The target is a head-tail adaptor protein from Bacillota, shown here as a sequence that may be one domain of the full protein. Proteins of this family help join the head of a tailed phage to its tail.

Target sequence: MFNQPVYNDGVCEIYRLDENDERVVKHTGIRFQKRILGFKRFYAAQAAQTDIARVIRIPHIIGIDAHDYVEITGEGIYEVIQSQDILDFTPNPIDLTLRQLEMHT

The binder is an antibody Fv, a heavy chain (H:) paired with a light chain (L:), and each chain is numbered sequentially from its first residue.

Starting binder, the first reference: VH: EVQLVESGGGLVKPGGSLKLSCAASGFTFSDYYMSWVRQTPEKRLEWVATINRYGSSTYYPDSVKGRFTISRDNAKNSLYLQMSSLRSEDTAMYYCARRSPVRTRHGRRTYWGQGTSVTVSS VL: EIVLTQSPALMAASPGEKVTITCSVSLSIDSDDLFWYQQKSETSPKPWIYGASNLASGVPVRFSGSGSGTSYSLTISSMEAEDAATYYCQQDKGNPWTFGGGTKLEIK

Predicted starting complex, target first:
């Protein structure tokens, strides 16, 4: 139990869209930790001309692709811009850089 | 397969009230925005109301604002339209519509039910 | 409010004729937000073309959609009797939705 992120900031579901734009769930019930958007990620988003709303850290999960969708319970729907393995921990968590598509309002 | 079945239409006098229902099946209801759209006897299509996935935000055109209330019960997979202070111009076929919560390169794709008829007449 | 104006309101075409129906939009919109519906007598409108140019499932390939900005069209390359219907354009940039007045297409 040493040196692990605390995934207490919410719950999300990760999915893709099929050819008819219907939701196909990849992973459900994923707890996450909020991360601060650092300069490196900020400038990469500016170079890609996209608005980044947040970064979340999740446990190690294989098969997350750019342009997958993330629904954060109580917050809304985001698009995955980038995923990065975080080597500071064992097993390696993943940081997802997210663009907001829909807000819970 | 997506199914939207409207009910509760009928004949009502001006100034009256009516509550429409829409039963949804074949998809995860709580994943979608829902809307009501109506078609007048002159065949004009008009948007009537939209509700977000949670029921926390609702939207109406000026023609019905203050008289109509859209609501949903996600536990029952049901959408509702409470209509009050009905006028003759509210006479129409009322359609329940499922609307995508996200805009994609394909826009916000929409599926329609079969409709329920409302007639407002003396 | 974004106003959609369809032209013509009524037309007839012989079997095999090319048919073009237009939809003018009062403000420039993204073509991804432009939709077409087909409605036959006594039925609900059916999704026909989404995102200006993408055919809905089951729509014959003789149909096509095109356009951008303020000008959109639905084209039937060769009219068939089953294509007689009313066609509506619609925009959904967000609330409010607006619809064109419809084009009634009859077979000669």
């Amino acid at each position: 139990m040493f040196n692990q992120p605390v995934y207490n900031d919410g719950v999300c579901e990760i999915y893709r869209l099929d050819e008819n734009d219907e939701r196909v769930v990849k992973h459900t019930g994923i707890r996450f930790q909020k991360r601060i958007l650092g300069f490196k990620r900020f400038y990469a988003a500016q170079a890609a001309q996209t608005d980044i709303a947040r970064v979340i850290r999740i446990p190690h999960i294989i098969g997350i692709d750019a342009h997958d969708y993330v629904e954060i319970t109580g917050e809304g729907i985001y698009e995955v811009i980038q995923s990065q393995d975080i080597l500071d921990f064992t097993p390696n968590p993943i940081d997802l850089t997210l663009r907001q598509l829909e807000m819970h309002t | 397969e997506v199914q939207l079945v409207e009910s509760g239409g009928g004949l009502v006098k001006p100034g009256g009230s009516l509550k429409l229902s829409c039963a949804a099946s074949g998809f995860t209801f709580s994943d979608y925005y829902m809307s009501w759209v109506r078609q007048t006897p002159e065949k004009r299509l008009e948007w009537v109301a939209t509700i977000n996935r949670y029921g926390s935000s609702t939207y109406y055109p000026d023609s019905v604002k203050g008289r109509f209330t859209i609501s949903r019960d996600n536990a029952k997979n049901s959408l509702y339209l409470q209509m009050s202070s009905l006028r003759s111009e509210d006479t129409a076929m009322y359609y329940c519509a499922r609307r995508s919560p996200v805009r994609t390169r394909h826009g916000r794709r929409t599926y329609w039910g079969q409709g329920t008829s409302v007639t407002v007449s003396s | 409010e974004i106003v959609l104006t369809q032209s013509p309101a009524l037309m007839a075409a012989s079997p095999g004729e090319k048919v073009t129906i237009t939809c003018s939009v009062s403000l420039s919109i993204d073509s991804d937000d432009l939709f077409w519906y087909q409605q036959k007598s006594e039925t609900s409108p059916k999704p026909w073309i989404y995102g200006a140019s993408n055919l809905a499932s089951g729509v014959p390939v003789r149909f096509s959609g095109s356009g951008s900005g303020t000008s959109y069209s639905l084209t039937i390359s060769s009219m068939e009797a089953e294509d007689a219907a009313t066609y509506y354009c619609q925009q959904d940039k967000g609330n409010p939705w607006t619809f064109g007045g419809g084009t009634k297409l009859e077979i000669k």

All structures and binding outcomes described here are computed; none has been measured. The site combines strand residues D21, E22, R23, E71 and I77 of the target with loop residues N20, L101, E102, H104 and T105, the last being the end of the chain. It is largely acidic, with a greasy patch at I77 and L101 and one basic residue, R23. In the starting model the heavy chain makes all the listed contacts. H:R53 forms salt bridges with target E71 and E102, H:R98 pairs with target E22, H:D31 pairs with target R23, and H:P101 and H:V102 cover target I77. Each candidate below is compared with the reference at that point.

Our model suggests that H: Y to F at position 32 together with H: Y to R at position 33 strongly hinders recognition of the target. Both residues sit in CDR-H1. In the reference, H:Y32 hydrogen-bonds to target E22, while H:Y33 hydrogen-bonds to and stacks against target E102. The model places neither new side chain reliably, so the loss cannot be assigned to one edit. The reference is unchanged.

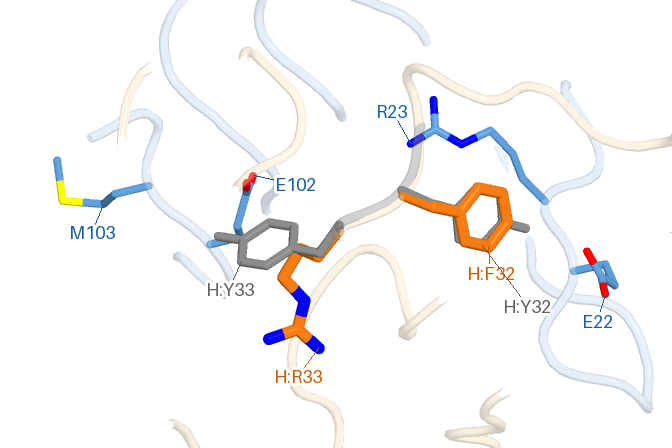
H: Y to F at position 32 and H: Y to R at position 33, laid onto the reference pose near target E22, R23, E102 and M103, with old side chains gray, new ones orange and target residues blue. Here and below, any dashes link polar atoms that lie close in one sampled model; the discussion ignores those that don't recur across predictions.

The binder bearing H: R to H at position 109 is predicted to underperform the reference by a wide margin. In CDR-H3, H:R109 lies against target N20 and D21. The histidine has no dependable modelled position, and the contacts do not explain the size of the drop. The reference stays as it is.

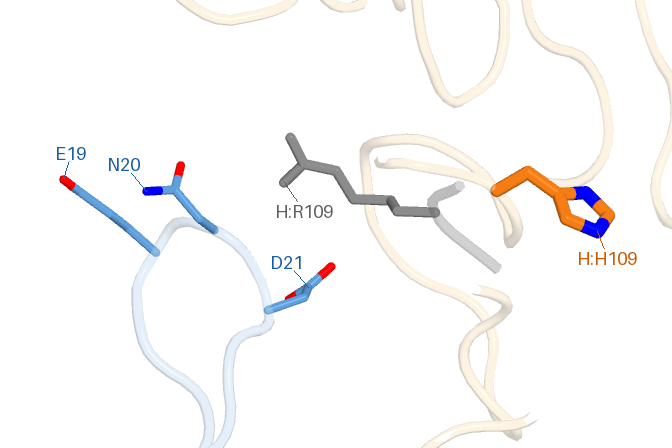
H: R to H at position 109, laid onto the reference pose near target E19, N20 and D21.

Regarding the target, the variant with H: Y to F at position 32 and H: R to I at position 109 is predicted to be about as good a binder as the reference. H:F32 gives up the hydrogen bond to target E22 but rests on target D21 and E22. H:I109 has no steady contact, so losing the arginine's contacts need not be costly in this combination. The pose shifts: H:Y54 gains target M103, while H:R53 loses its salt bridge with target E71. Neither edit is carried forward.

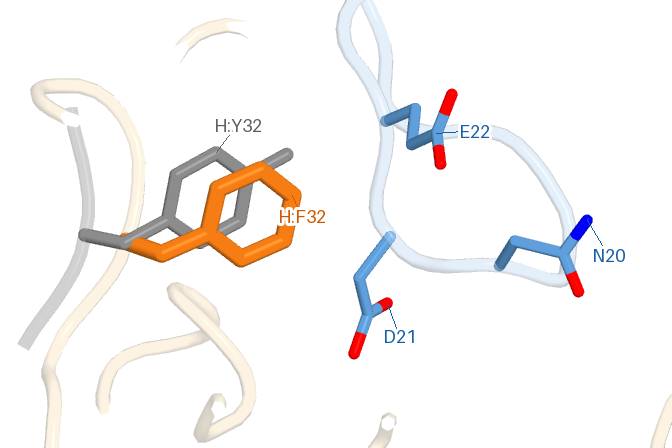
H: Y to F at position 32 near target N20, D21 and E22, with the old binder laid onto the new pose.

Tagged H: R to K at position 98; the binder now is expected to bind the target about as before. This CDR-H3 residue keeps its salt bridge with target E22, probably because lysine carries the same positive charge. H:D31 no longer packs against target R23, without a predicted penalty. The reference keeps arginine.

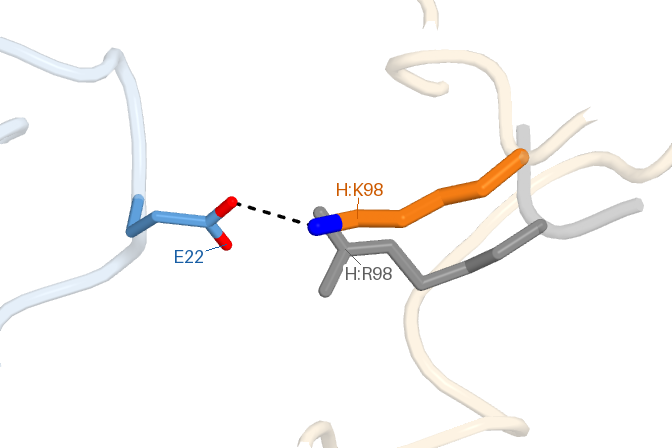
H: R to K at position 98 near target E22.

Our model suggests that H: S to T at position 57 together with L: G to N at position 94 does not appreciably affect recognition of the target. In CDR-H2, H:S57 hydrogen-bonds to the backbone of target T105; threonine only grazes that residue. In CDR-L3, position 94 has no steady target contact before or after. The pair shows no predicted benefit, and the reference remains unchanged.

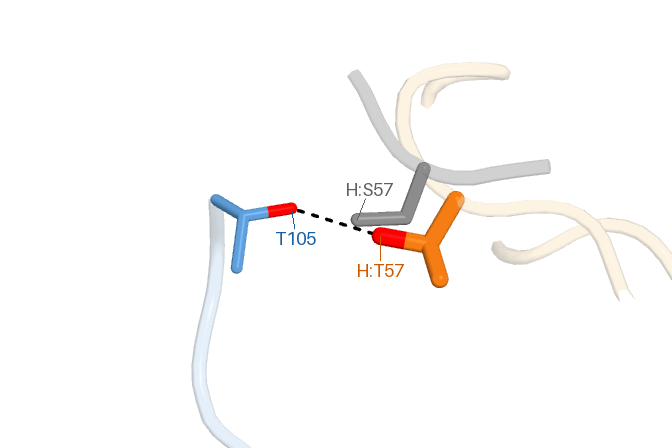
H: S to T at position 57 near target T105.

The binder bearing H: H to R at position 106 is predicted to outperform the reference. This CDR-H3 histidine makes no steady contact, whereas the arginine forms a salt bridge with target D21. The added pairing of opposite charges plausibly accounts for the gain, even though H:S57 loses its hydrogen bond to the backbone of target T105. H:R106 is carried forward in the new reference.

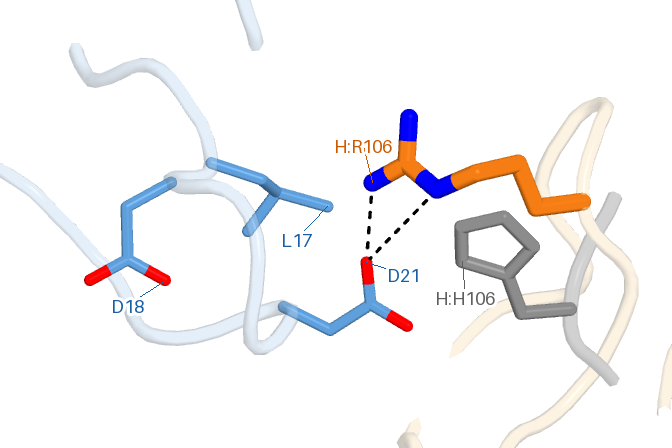
H: H to R at position 106 near target L17, D18 and D21.

Regarding the target, the variant with H: S to D at position 56 and H: V to T at position 102 is predicted to be a far worse binder than the reference. H:S56, in CDR-H2, only brushes target T105, while H:V102, in CDR-H3, packs against target I77 and L101. Threonine's greater polarity may suit that greasy patch poorly, but the edits are not separated and neither new side chain is placed with confidence. The reference is retained.

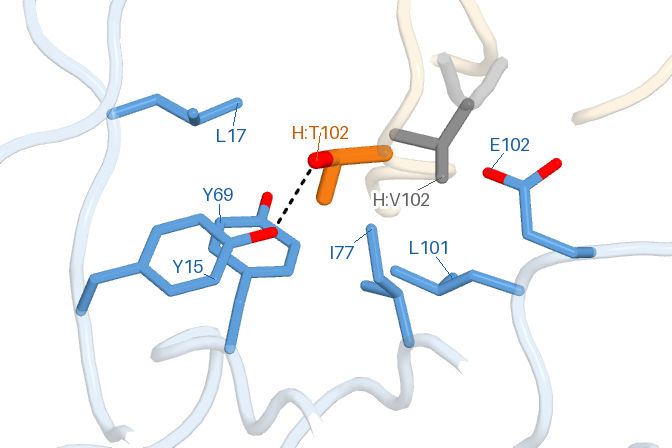
H: V to T at position 102 near target Y15, L17, Y69, I77, L101 and E102.

Tagged H: P to A at position 101 and H: V to I at position 102; the binder now is predicted to bind the target more readily. H:A101 trades proline's packing on target I77 for a backbone-to-backbone hydrogen bond with target M103. H:I102 still covers target I77 and L101 and also reaches Y69 and E102, as its larger hydrophobic side chain would allow. H:T28 gains hydrogen bonds to target E22, while H:R98 loses its salt bridge there. The edits share the credit, and both join H:R106 in the reference.

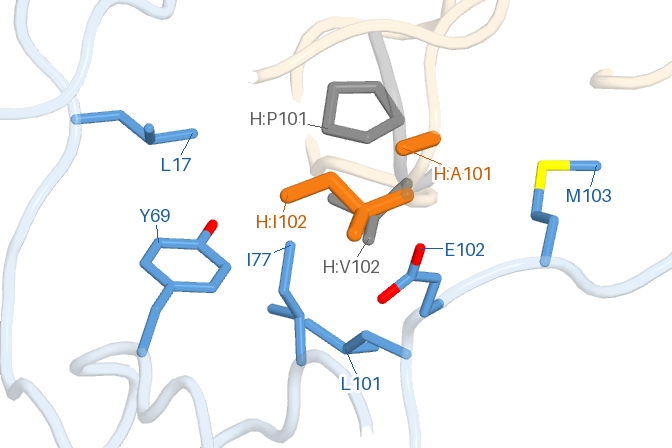
H: P to A at position 101 and H: V to I at position 102 near target L17, Y69, I77, L101, E102 and M103.

Our model suggests that H: F to K at position 27 strongly hinders recognition of the target. This CDR-H1 phenylalanine makes only marginal contact with target E22. A lysine might be expected to suit that acidic neighbor, yet its position is not modelled confidently and the contacts leave the large loss unexplained. Phenylalanine stays in the reference.

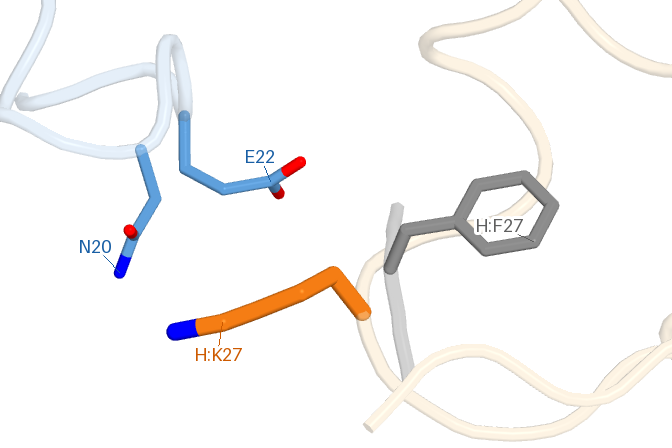
H: F to K at position 27, laid onto the reference pose near target N20 and E22.

The binder bearing H: R to Y at position 53 is predicted to fall far short of the reference. From CDR-H2, H:R53 forms salt bridges with target E71 and E102 and packs on I77, despite lying near the like-charged R23. Tyrosine cannot replace those charge pairs, a likely reason for the loss, although its own placement is uncertain. Arginine is kept.

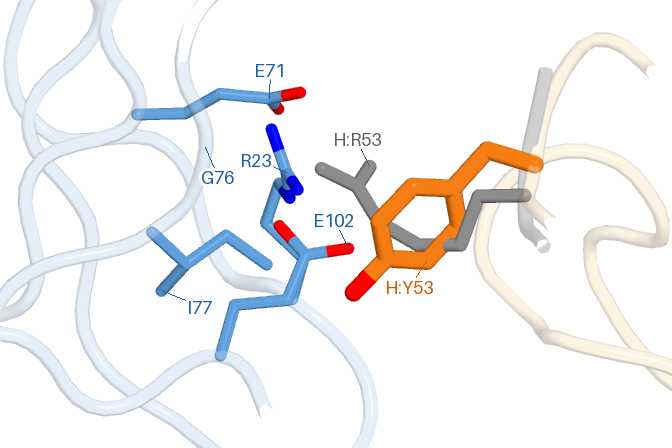
H: R to Y at position 53, laid onto the reference pose near target R23, E71, G76, I77 and E102.

Regarding the target, the L: K to L at position 93 variant is predicted to be a far worse binder than the reference. Neither side chain at this CDR-L3 position steadily contacts the target. The pose nevertheless shifts: H:T28 loses its hydrogen bonds to target E22 and H:Y33 loses its bond to E102, while H:R98 regains a salt bridge with E22. Why a change away from the interface should matter so much is unclear. The reference retains lysine.

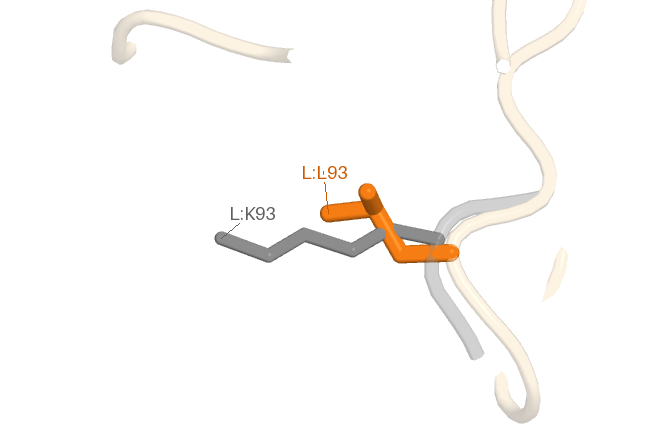
L: K to L at position 93, with the old binder laid onto the new pose and no target residue close enough to be drawn.

Tagged H: Y to S at position 59; the binder now is predicted to bind the target more readily. In CDR-H2, tyrosine packs on target T105; serine still does so and adds a hydrogen bond to that residue's backbone. H:Y33 gains contact with target M103 and T105, and H:T50 with T105. The smaller side chain may let the chain end settle closer. H:S59 joins H:R106, H:A101 and H:I102 in the reference.

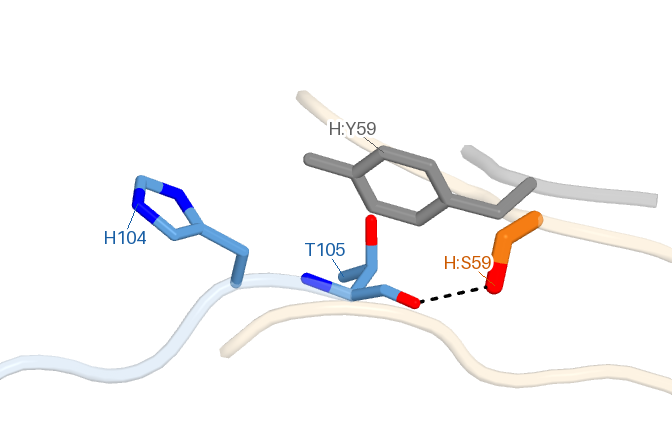
H: Y to S at position 59 near target H104 and T105.

Our model suggests that H: S to K at position 57 hinders recognition of the target. H:S57 now hydrogen-bonds to target T105, but lysine barely reaches it, and H:Y33 loses its packing on H104. New contacts from H:T104 to target L17 and from H:R106 to E19 do not offset the predicted loss. Lysine's length and charge may fit poorly beside the chain end. Serine remains.

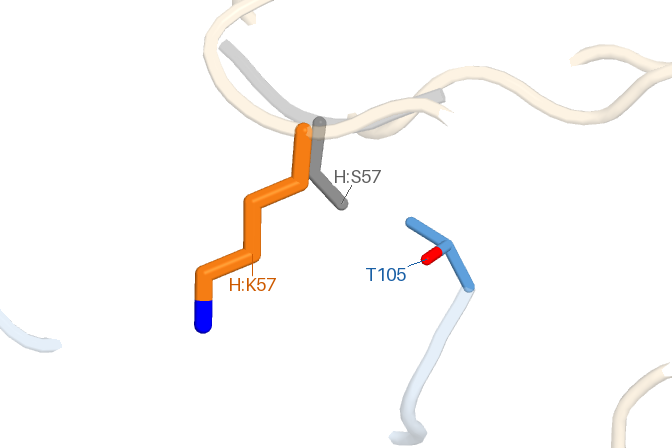
H: S to K at position 57 near target T105.

The binder bearing H: Y to L at position 33 is predicted to underperform the reference. H:Y33 hydrogen-bonds to target E102 and the backbone of M103, and packs across E102, M103, H104 and T105. Leucine keeps only the packing on T105, probably because it lacks tyrosine's ring and hydroxyl. H:S59 also loses its contacts with T105. The reference keeps tyrosine.

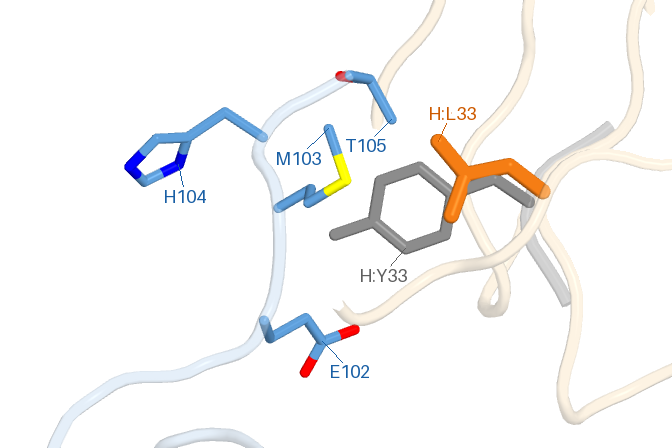
H: Y to L at position 33 near target E102, M103, H104 and T105.

Regarding the target, the H: T to N at position 50 variant is predicted to be a far worse binder than the reference. H:T50, in CDR-H2, packs on target T105, which asparagine scarcely meets. H:Y33 and H:R99 both lose contacts with H104. Asparagine's more polar side chain may be less suited to this packing. Threonine stays.

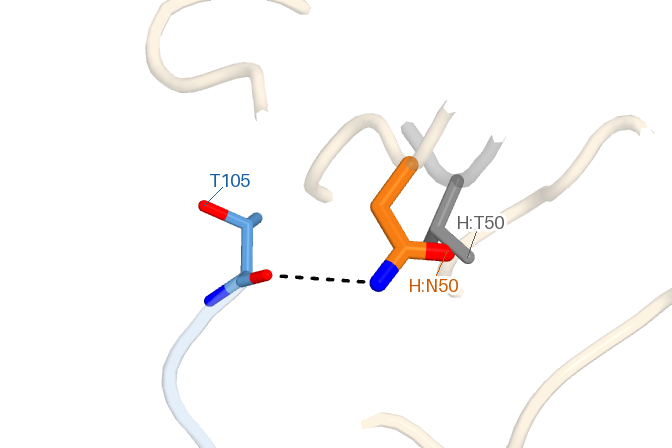
H: T to N at position 50 near target T105.

Tagged H: R to H at position 106; the binder now is predicted to bind the target less readily. Arginine forms a salt bridge with target D21 and a hydrogen bond to the backbone of D18. Histidine keeps a hydrogen bond and packing at D21 but loses the salt bridge, consistent with its weaker positive charge. The pose also shifts, costing H:T28 its bonds to E22. H:R106 is retained.

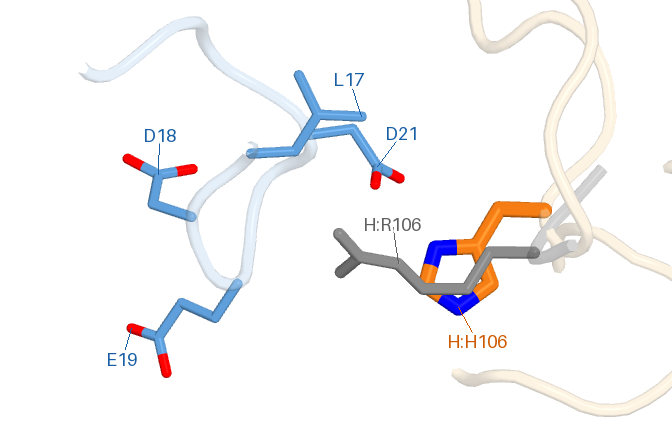
H: R to H at position 106 near target L17, D18, E19 and D21.

Our model suggests that H: D to K at position 31 together with H: S to K at position 59 strongly hinders recognition of the target. H:D31 forms a salt bridge with target R23, and H:S59 contacts T105. A lysine at position 31 would place like charge near R23, a plausible problem, but the edits are not separated and neither lysine is confidently placed. The reference is unchanged.

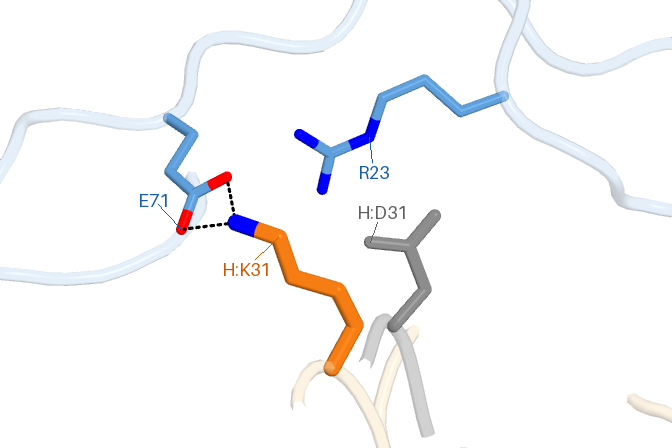
H: D to K at position 31 near target R23 and E71.

The binder bearing H: Y to K at position 33 is predicted to underperform the reference by a wide margin. Tyrosine's hydrogen bonds and broad packing over target E102 to T105 are at stake, and no reliable position emerges for lysine. Despite its positive charge near E102, lysine lacks the aromatic surface that tyrosine offers here, a likely contributor to the loss. Tyrosine stays.

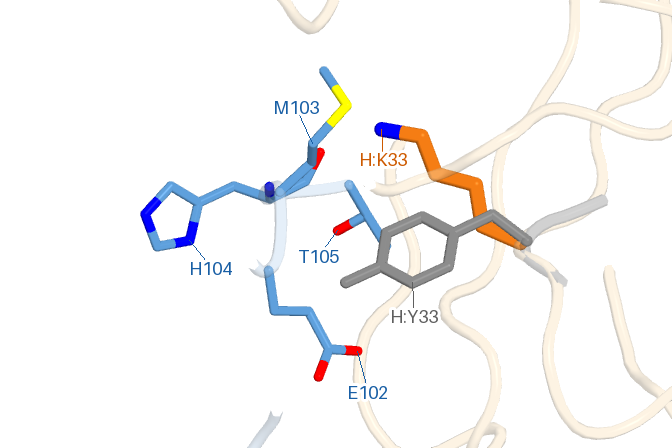
H: Y to K at position 33, laid onto the reference pose near target E102, M103, H104 and T105.

The overall best design carries H:S59, H:A101, H:I102 and H:R106. It is predicted to bind far better than the starting binder, with moderate confidence in its modelled interface.

Final binder: VH: EVQLVESGGGLVKPGGSLKLSCAASGFTFSDYYMSWVRQTPEKRLEWVATINRYGSSTSYPDSVKGRFTISRDNAKNSLYLQMSSLRSEDTAMYYCARRSAIRTRRGRRTYWGQGTSVTVSS VL: EIVLTQSPALMAASPGEKVTITCSVSLSIDSDDLFWYQQKSETSPKPWIYGASNLASGVPVRFSGSGSGTSYSLTISSMEAEDAATYYCQQDKGNPWTFGGGTKLEIK

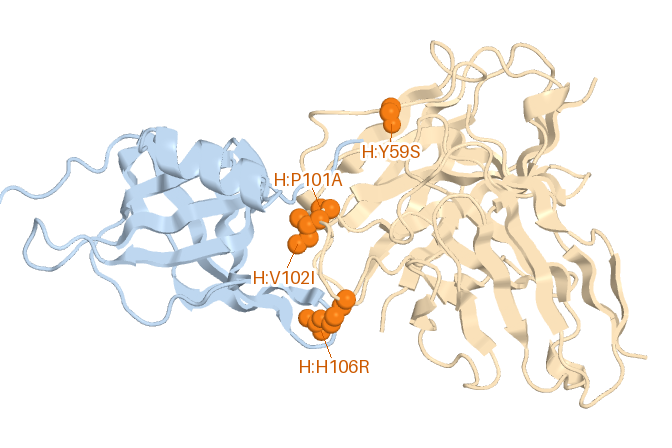
The whole final complex, with the target pale blue, the binder pale orange and the side chains that differ from the start shown as orange spheres.

The predictions favor a heavy-chain interface that answers the target's acidic surface with well-placed positive charge. Arginine at H:106 is supported by edits in both directions, and H:R53 appears important for reaching target E71 and E102. Charge alone is not enough: lysine at H:98 is tolerated, but lysine at H:27, H:33 or H:57 is unfavorable. H:D31 suits the basic R23, though its replacement was tested only alongside another edit.

The end of the target chain favors tyrosine at H:33, threonine at H:50 and small residues at H:57 and H:59. Threonine at H:57 appears acceptable, although it was tested with a light-chain edit. Around target I77 and L101, a hydrophobic side chain at H:102 looks preferable; isoleucine's benefit cannot be separated from that of alanine at H:101, nor threonine's failure from that of aspartate at H:56. At H:109, histidine is disfavored, while isoleucine is tolerated alongside phenylalanine at H:32, so no simple charge rule holds. Finally, H:F27 and L:K93 are best left alone: changing either carries a large predicted cost that direct contacts do not explain.